Biochemist: The target is a GNAT acetyltransferase domain-containing protein from Bacillales: MVQITNKLDNLNWNELESVFLSAGWKKHKKDLLIRVFLASSFVAIAYEEGKIVGCGRVLSDGEMYACVYDVVIHSEYQGKGIGKAIMSNILSELKDIPFVHLTATTGNELFYTKLGLKKHNTAMARSLNPEYTNEYLSNF

The starting binder is a nanobody: QVQLQESGGGLVQAGGSLRLSCAASGNTSSINAMGWYRQAPGKEREFVAAINRDGSTGYADSVKGRFTISRDNAKNTVYLQMNSLKPEDTAVYYCASRPPNYWGQGTQVTVSS

Predicted starting complex, target first:
């Protein structure tokens, strides 16, 4: 049974790092995760039997806009509805924010549309990561 | 728009303690987290510790158990209590905010053997 908390108290940062590593996110080192999760407006941390199995984090002004980042499920726990539980928690916390956006990884767009998100027709991004640029961005 | 002022640096013998302070002023209501970084001569700046608005903390492995970050929200001030200091802790210590990304001027900590 999955438990979701919005608190970072006594979080096992090594376990969080292993979630990212398991899903192929090798740049999310422990010290970086500490910094970005603590700097987020709020987070969602998913536990199963006392272990971190997934997460997400949000940057928001609390009034007009929010952006969701780092929705990641440990590879051994995927396909169990944990991502839906995380996103449902996040969207509930953001129910009064008029605009919520994110970027999906290739192949996960349908997951988000089933949660009520729609494709943003005029999104623009700049990335200093060449691999991200090659995968997701085009010149126009 | 945010100014960060460090204080409390100095010279201390190995095994000793020191407490750094970082006072934030200006438009501080948007800051979610504050923290400490350090840079030794010839080395890259490295993360030391961070604390968010709710008091949750995180530490680099090299300082965990010896350093404690804390926050006084009424004073918009963050503290770094540094115990069991080692010569390897010698560095300029910088306070930083996240978001927005502001830096202090730095305060020198020197640990003599």

Structural biologist: All structures and binding effects here are computed predictions, not laboratory measurements.

Biochemist: Numbering each chain sequentially, the first step is Arg98→Gly in the binder's CDR3, where arginine grazes target Ala39. Does it cost us any binding?

Structural biologist: Yes, binding is predicted to fall. The variant has no reliable pose, and so faint a contact doesn't explain the loss.

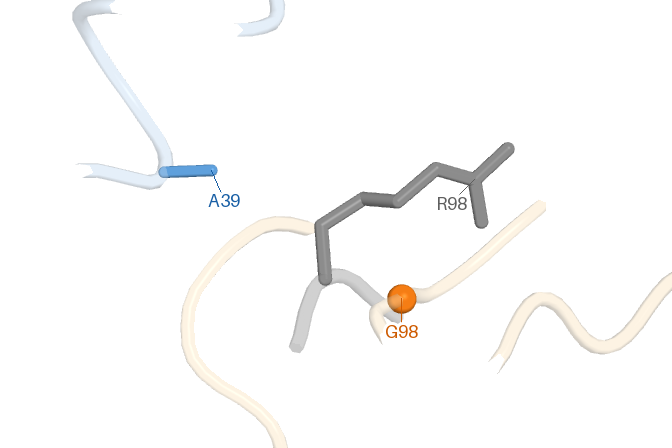
Arg98→Gly near target Ala39, with the old side chain gray, the new one orange and the target blue. The close-ups each come from a single predicted structure, whose polar contacts are dashed; a bond that most other predictions lack is treated as absent in the text.

Biochemist: In CDR2, Ala50 brushes target Leu38, while Gly58 brushes target Trp13, Ile34 and Leu38. Would Ala50→Lys + Gly58→Asp outcompete the current lead?

Structural biologist: No, it is predicted to lose badly, with no convincing placement. Larger, charged side chains probably suit this hydrophobic patch poorly, though either substitution could be responsible.

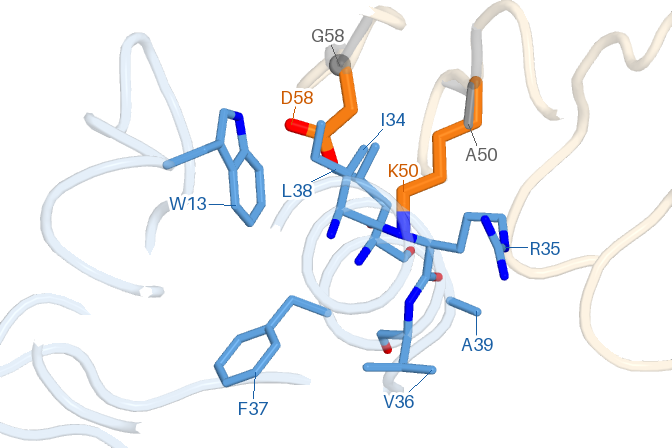
Ala50→Lys + Gly58→Asp laid onto the earlier pose, near target Trp13, Ile34 and Leu38.

Biochemist: Take Arg98→Gly + Pro100→Val. Arg98 grazes target Ala39, and Pro100 has no steady contact. Does the pair weaken or strengthen association?

Structural biologist: Neither, in the prediction, so it isn't kept. Gly98 skims Ala39, and Val100 finds no lasting partner. Valine seems to offset the glycine's cost, but the contacts don't show how.

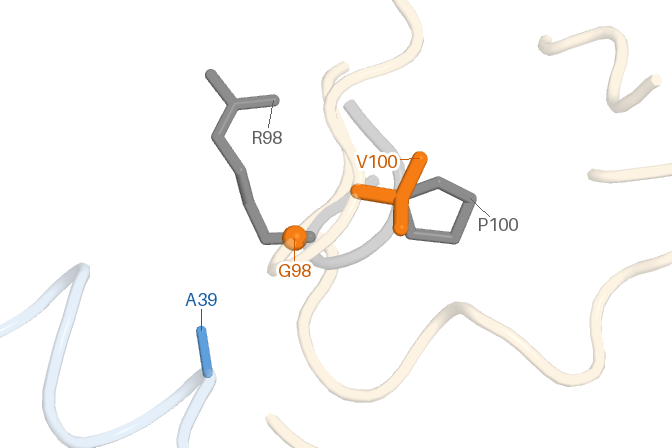
Arg98→Gly + Pro100→Val, shown with target Ala39.

Biochemist: Ala33 in CDR1 and Pro99 in CDR3 both rest on target Ala39. Should Ala33→Val + Pro99→His count as a gain-of-binding variant?

Structural biologist: No, predicted binding is about level, and the current lead stays. Val33 meets target Leu38 and Ala39, and binder Asn52 gains a hydrogen bond to the Leu38 backbone. However, His99 makes no steady contact, and binder Asn32 loses its packing and hydrogen bond with Ala39. The gains and losses may cancel.

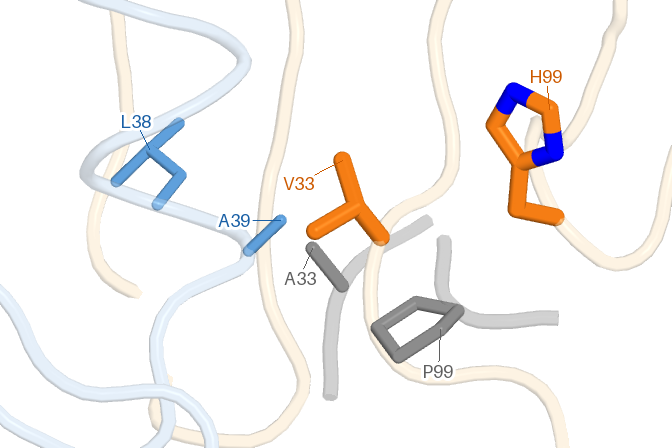
Ala33→Val + Pro99→His with target Leu38 and Ala39.

Biochemist: Asn52 in CDR2 lies against target Leu38. How does Asn52→Ile affect the thermodynamic favourability of binding?

Structural biologist: It is predicted to drop sharply, leaving no trustworthy pose. Although leucine is a hydrophobic neighbour, this spot may need asparagine's polar amide or lack room for a side chain that branches near the backbone.

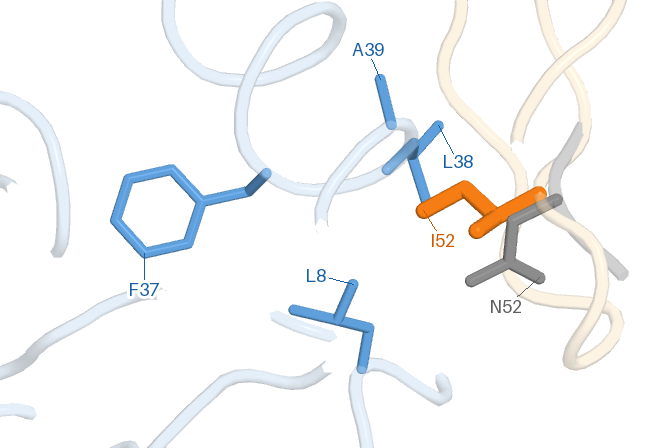
Asn52→Ile laid onto the earlier pose, near target Leu8, Phe37, Leu38 and Ala39.

Biochemist: Next door, Ile51 only just reaches target Leu38. True or false: relative to the current lead, Ile51→Asn would favor binding.

Structural biologist: False; it is expected to disfavor binding, and its placement is uncertain. This position usually faces a nanobody's core, so a polar residue might unsettle CDR2.

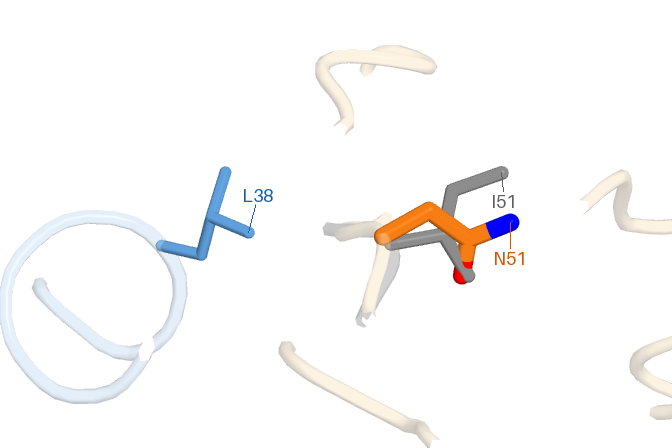
Ile51→Asn beside target Leu38.

Biochemist: Ser56 in CDR2 sits against target Leu8 and hydrogen-bonds to target Asp9, while Pro99 rests on target Ala39. Does Ser56→Thr + Pro99→Thr cost us anything?

Structural biologist: Yes, modelled binding declines, and no clear pose emerges. The extra methyl at 56 might crowd the target's loop, or losing proline might loosen CDR3. The two effects can't be separated here.

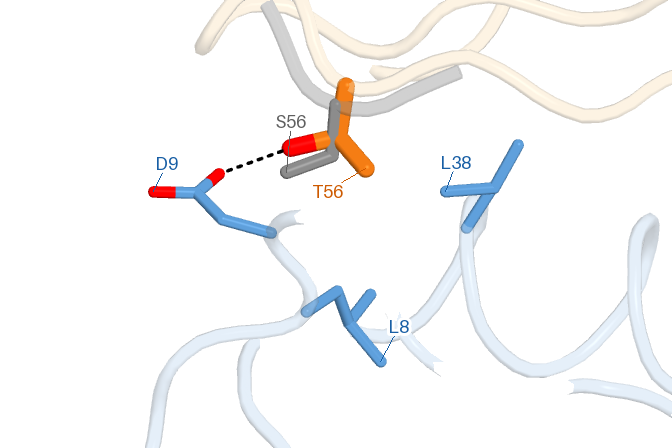
Ser56→Thr with target Leu8, Asp9 and Leu38.

Biochemist: Ile51 brushes target Leu38, and Thr57 brushes target Trp13 and Leu38. Would Ile51→Leu + Thr57→Ile outcompete the current lead?

Structural biologist: No, the prediction puts it far behind, without a dependable pose. Both substitutions could alter the shape of CDR2, but those light contacts don't account for so large a loss.

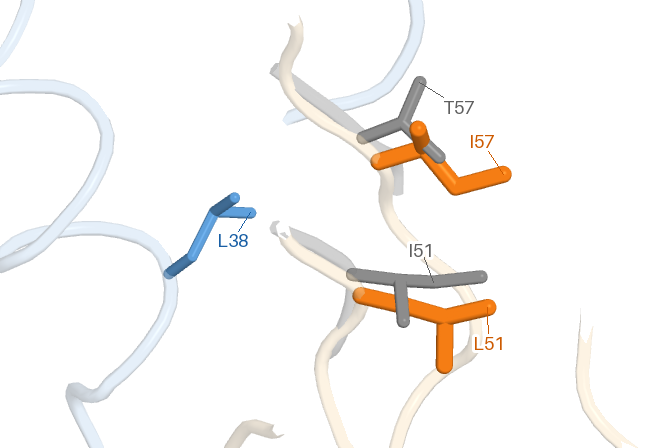
Ile51→Leu + Thr57→Ile near target Leu38.

Biochemist: Arg98 has just its glancing contact with target Ala39. Does Arg98→Leu weaken or strengthen association?

Structural biologist: It greatly strengthens predicted association and becomes the current lead. Leu98 packs against target Arg35, and binder Thr57 gains a backbone hydrogen bond to target Trp13, although binder Asn32, Ala33 and Pro99 lose their packing on Ala39. Leucine plausibly fits the hydrocarbon stretch of Arg35 without bringing a like charge. Removing charge alone seems insufficient, since glycine does that too.

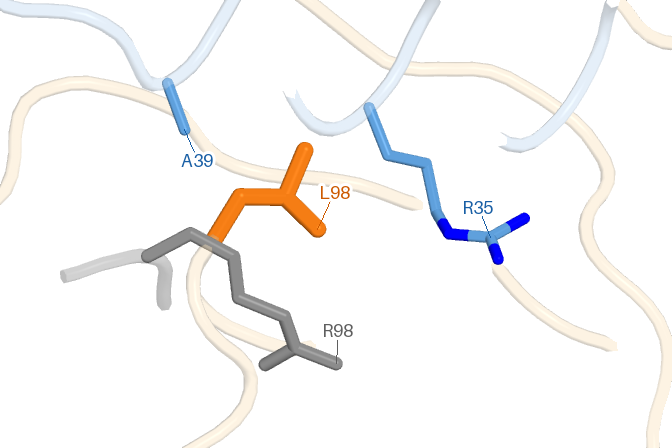
Arg98→Leu with target Arg35 and Ala39.

Biochemist: In this new lead, Gly58 lightly touches target Trp13, Ile34 and Leu38. Is Gly58→Met a gain-of-binding variant?

Structural biologist: No, it suffers a large predicted loss and has no credible placement. Methionine matches the patch's hydrophobic character, so size is the likelier problem: glycine may let the surfaces approach closely.

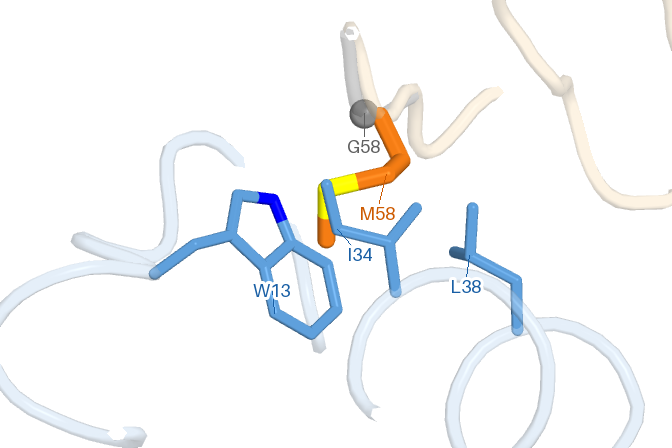
Gly58→Met laid onto the earlier pose, facing target Trp13, Ile34 and Leu38.

Biochemist: Leu98 now leans on target Arg35. What does Leu98→Trp do to the favourability of binding?

Structural biologist: The computed favourability goes down, so leucine stays. Trp98 packs against Arg35 and hydrogen-bonds to its backbone, and binder Asn32 and Ala33 regain packing on target Ala39. But the framework's Tyr37 and Phe47 stop packing against Arg35, though Tyr37 gains a hydrogen bond to it. The bulky ring may disrupt packing worth more than the added contacts.

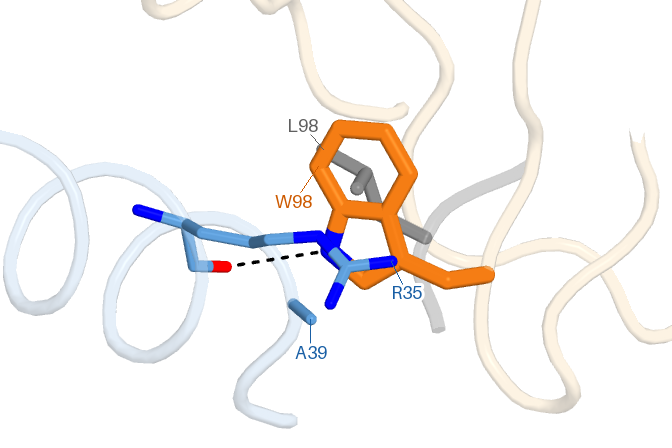
Leu98→Trp with target Arg35 and Ala39.

Biochemist: Gly58 skims target Trp13, Ile34 and Leu38, and Tyr59 skims target Asp31 and Ile34. True or false: Gly58→Leu + Tyr59→Asn would favor binding over the current lead.

Structural biologist: False; it is predicted to disfavor binding strongly, and the pose is unresolved. Asn59 may contribute, but every variant replacing Gly58 so far fares badly, which suggests crowding there.

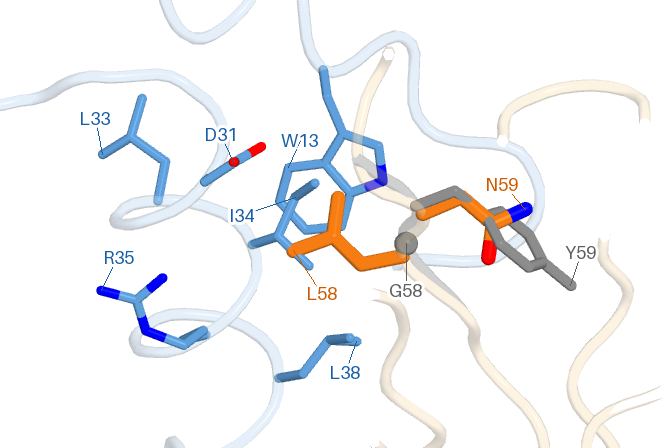
Gly58→Leu + Tyr59→Asn laid onto the earlier pose, near target Trp13, Asp31, Ile34 and Leu38.

Biochemist: Ala33 now only grazes target Leu38 and Ala39, while Ser56 contacts target Leu8 and hydrogen-bonds to target Asp9. Does Ala33→Ser + Ser56→Ala cost us any binding?

Structural biologist: No, it gains predicted binding and becomes the current lead. Ser33 hydrogen-bonds to the Leu38 backbone, and Ala56 stays against Leu8 while giving up the bond to Asp9. A bond to a helix backbone may be worth more than one to a potentially mobile loop, but neither substitution can be credited alone.

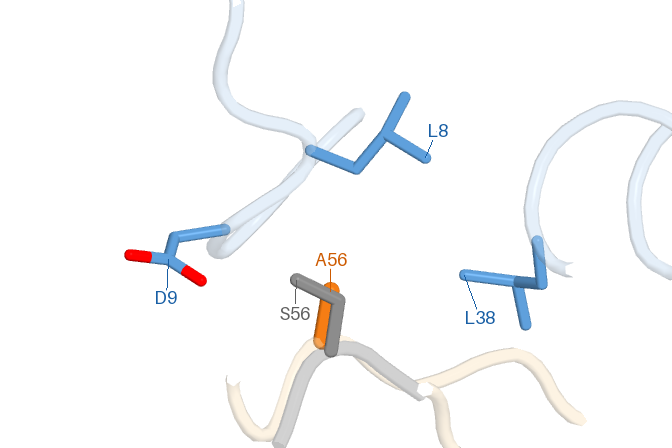
Ser56→Ala with target Leu8, Asp9 and Leu38.

Biochemist: Thr57 has a backbone hydrogen bond to target Trp13, and Tyr59 brushes target Asp31 and Ile34. Would Thr57→Tyr + Tyr59→Asp outcompete the current lead?

Structural biologist: Yes, it is predicted to, and both are carried forward. Tyr57 keeps the backbone bond, and Asp59 lightly touches target Lys30, Asp31 and Ile34. Binder Leu98 and Pro99 settle onto target Ala39, while binder Lys64 comes near Lys30, a potential repulsion. Aspartate might ease that gathering of positive charge, or the pair might improve how the binder sits.

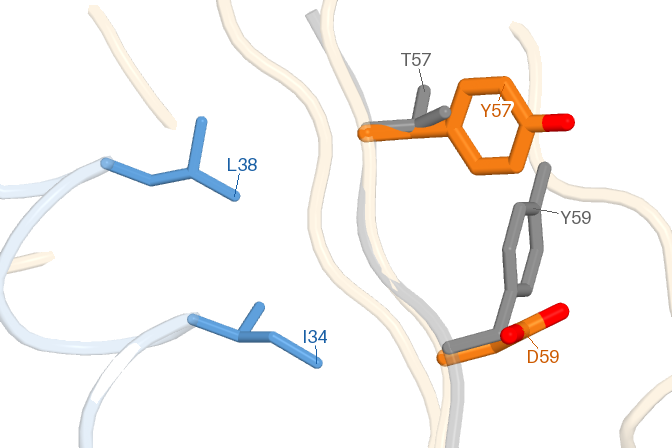
Thr57→Tyr + Tyr59→Asp with target Ile34 and Leu38.

Biochemist: Asp54 in CDR2 just reaches target Asp9, and Tyr57 holds that backbone bond to target Trp13. Does Asp54→Leu + Tyr57→Trp weaken or strengthen association?

Structural biologist: It weakens the modelled association, so neither is kept. Leu54 still grazes Asp9 and Trp57 retains the bond, so the contacts leave the loss unexplained.

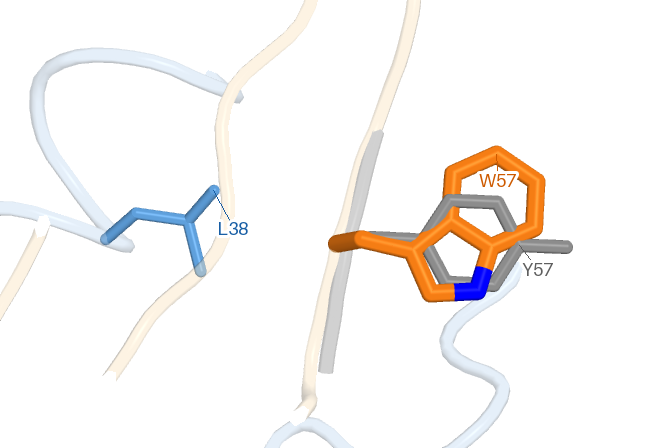
Tyr57→Trp beside target Leu38.

Biochemist: Which design is best overall?

Structural biologist: The one carrying Ala33→Ser + Ser56→Ala + Thr57→Tyr + Tyr59→Asp + Arg98→Leu. It is predicted to bind far better than the start, with a confidently modelled interface.

Its sequence is: QVQLQESGGGLVQAGGSLRLSCAASGNTSSINSMGWYRQAPGKEREFVAAINRDGAYGDADSVKGRFTISRDNAKNTVYLQMNSLKPEDTAVYYCASLPPNYWGQGTQVTVSS

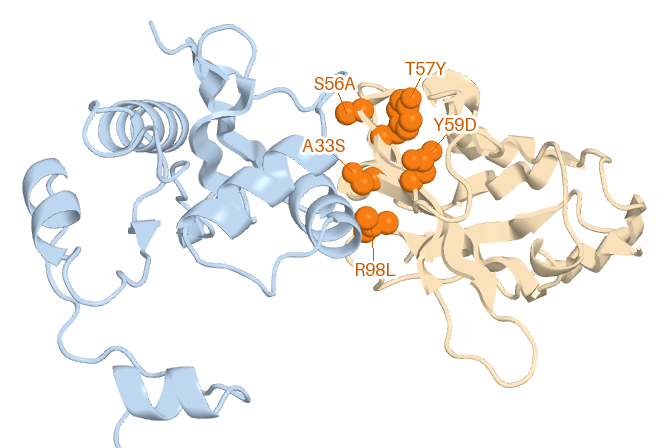
The final complex, with the target pale blue, the binder pale orange and the side chains that differ from the start as orange spheres.

Biochemist: So what does this target want from a binder?

Structural biologist: The predictions favor a close fit along the target's helical stretch from Lys30 to Ala39. The clearest gain comes from a medium-sized hydrophobic side chain at binder position 98, where leucine meets target Arg35 and Ala39. The framework supplies aromatic packing, with Tyr37 on target Arg35 and Phe47 on target Asp31, Ile34 and Arg35, plus a salt bridge from Asp61 to target Lys30. Those framework roles rest on contacts alone, since none of the three is substituted.

Around target Leu38, the favored design uses the small polar residues Ser33 and Asn52. It also sets Ala56 against target Leu8 and Pro99 against target Ala39, and holds target Trp13 through a backbone hydrogen bond from Tyr57, which is favored together with Asp59.

The predictions argue for keeping the binder's Gly58 and Ile51, and against isoleucine at 52, arginine or tryptophan at 98, glycine there on its own, and Leu54 paired with Trp57. Even beside a hydrophobic patch, fit appears to matter more than added hydrophobic bulk.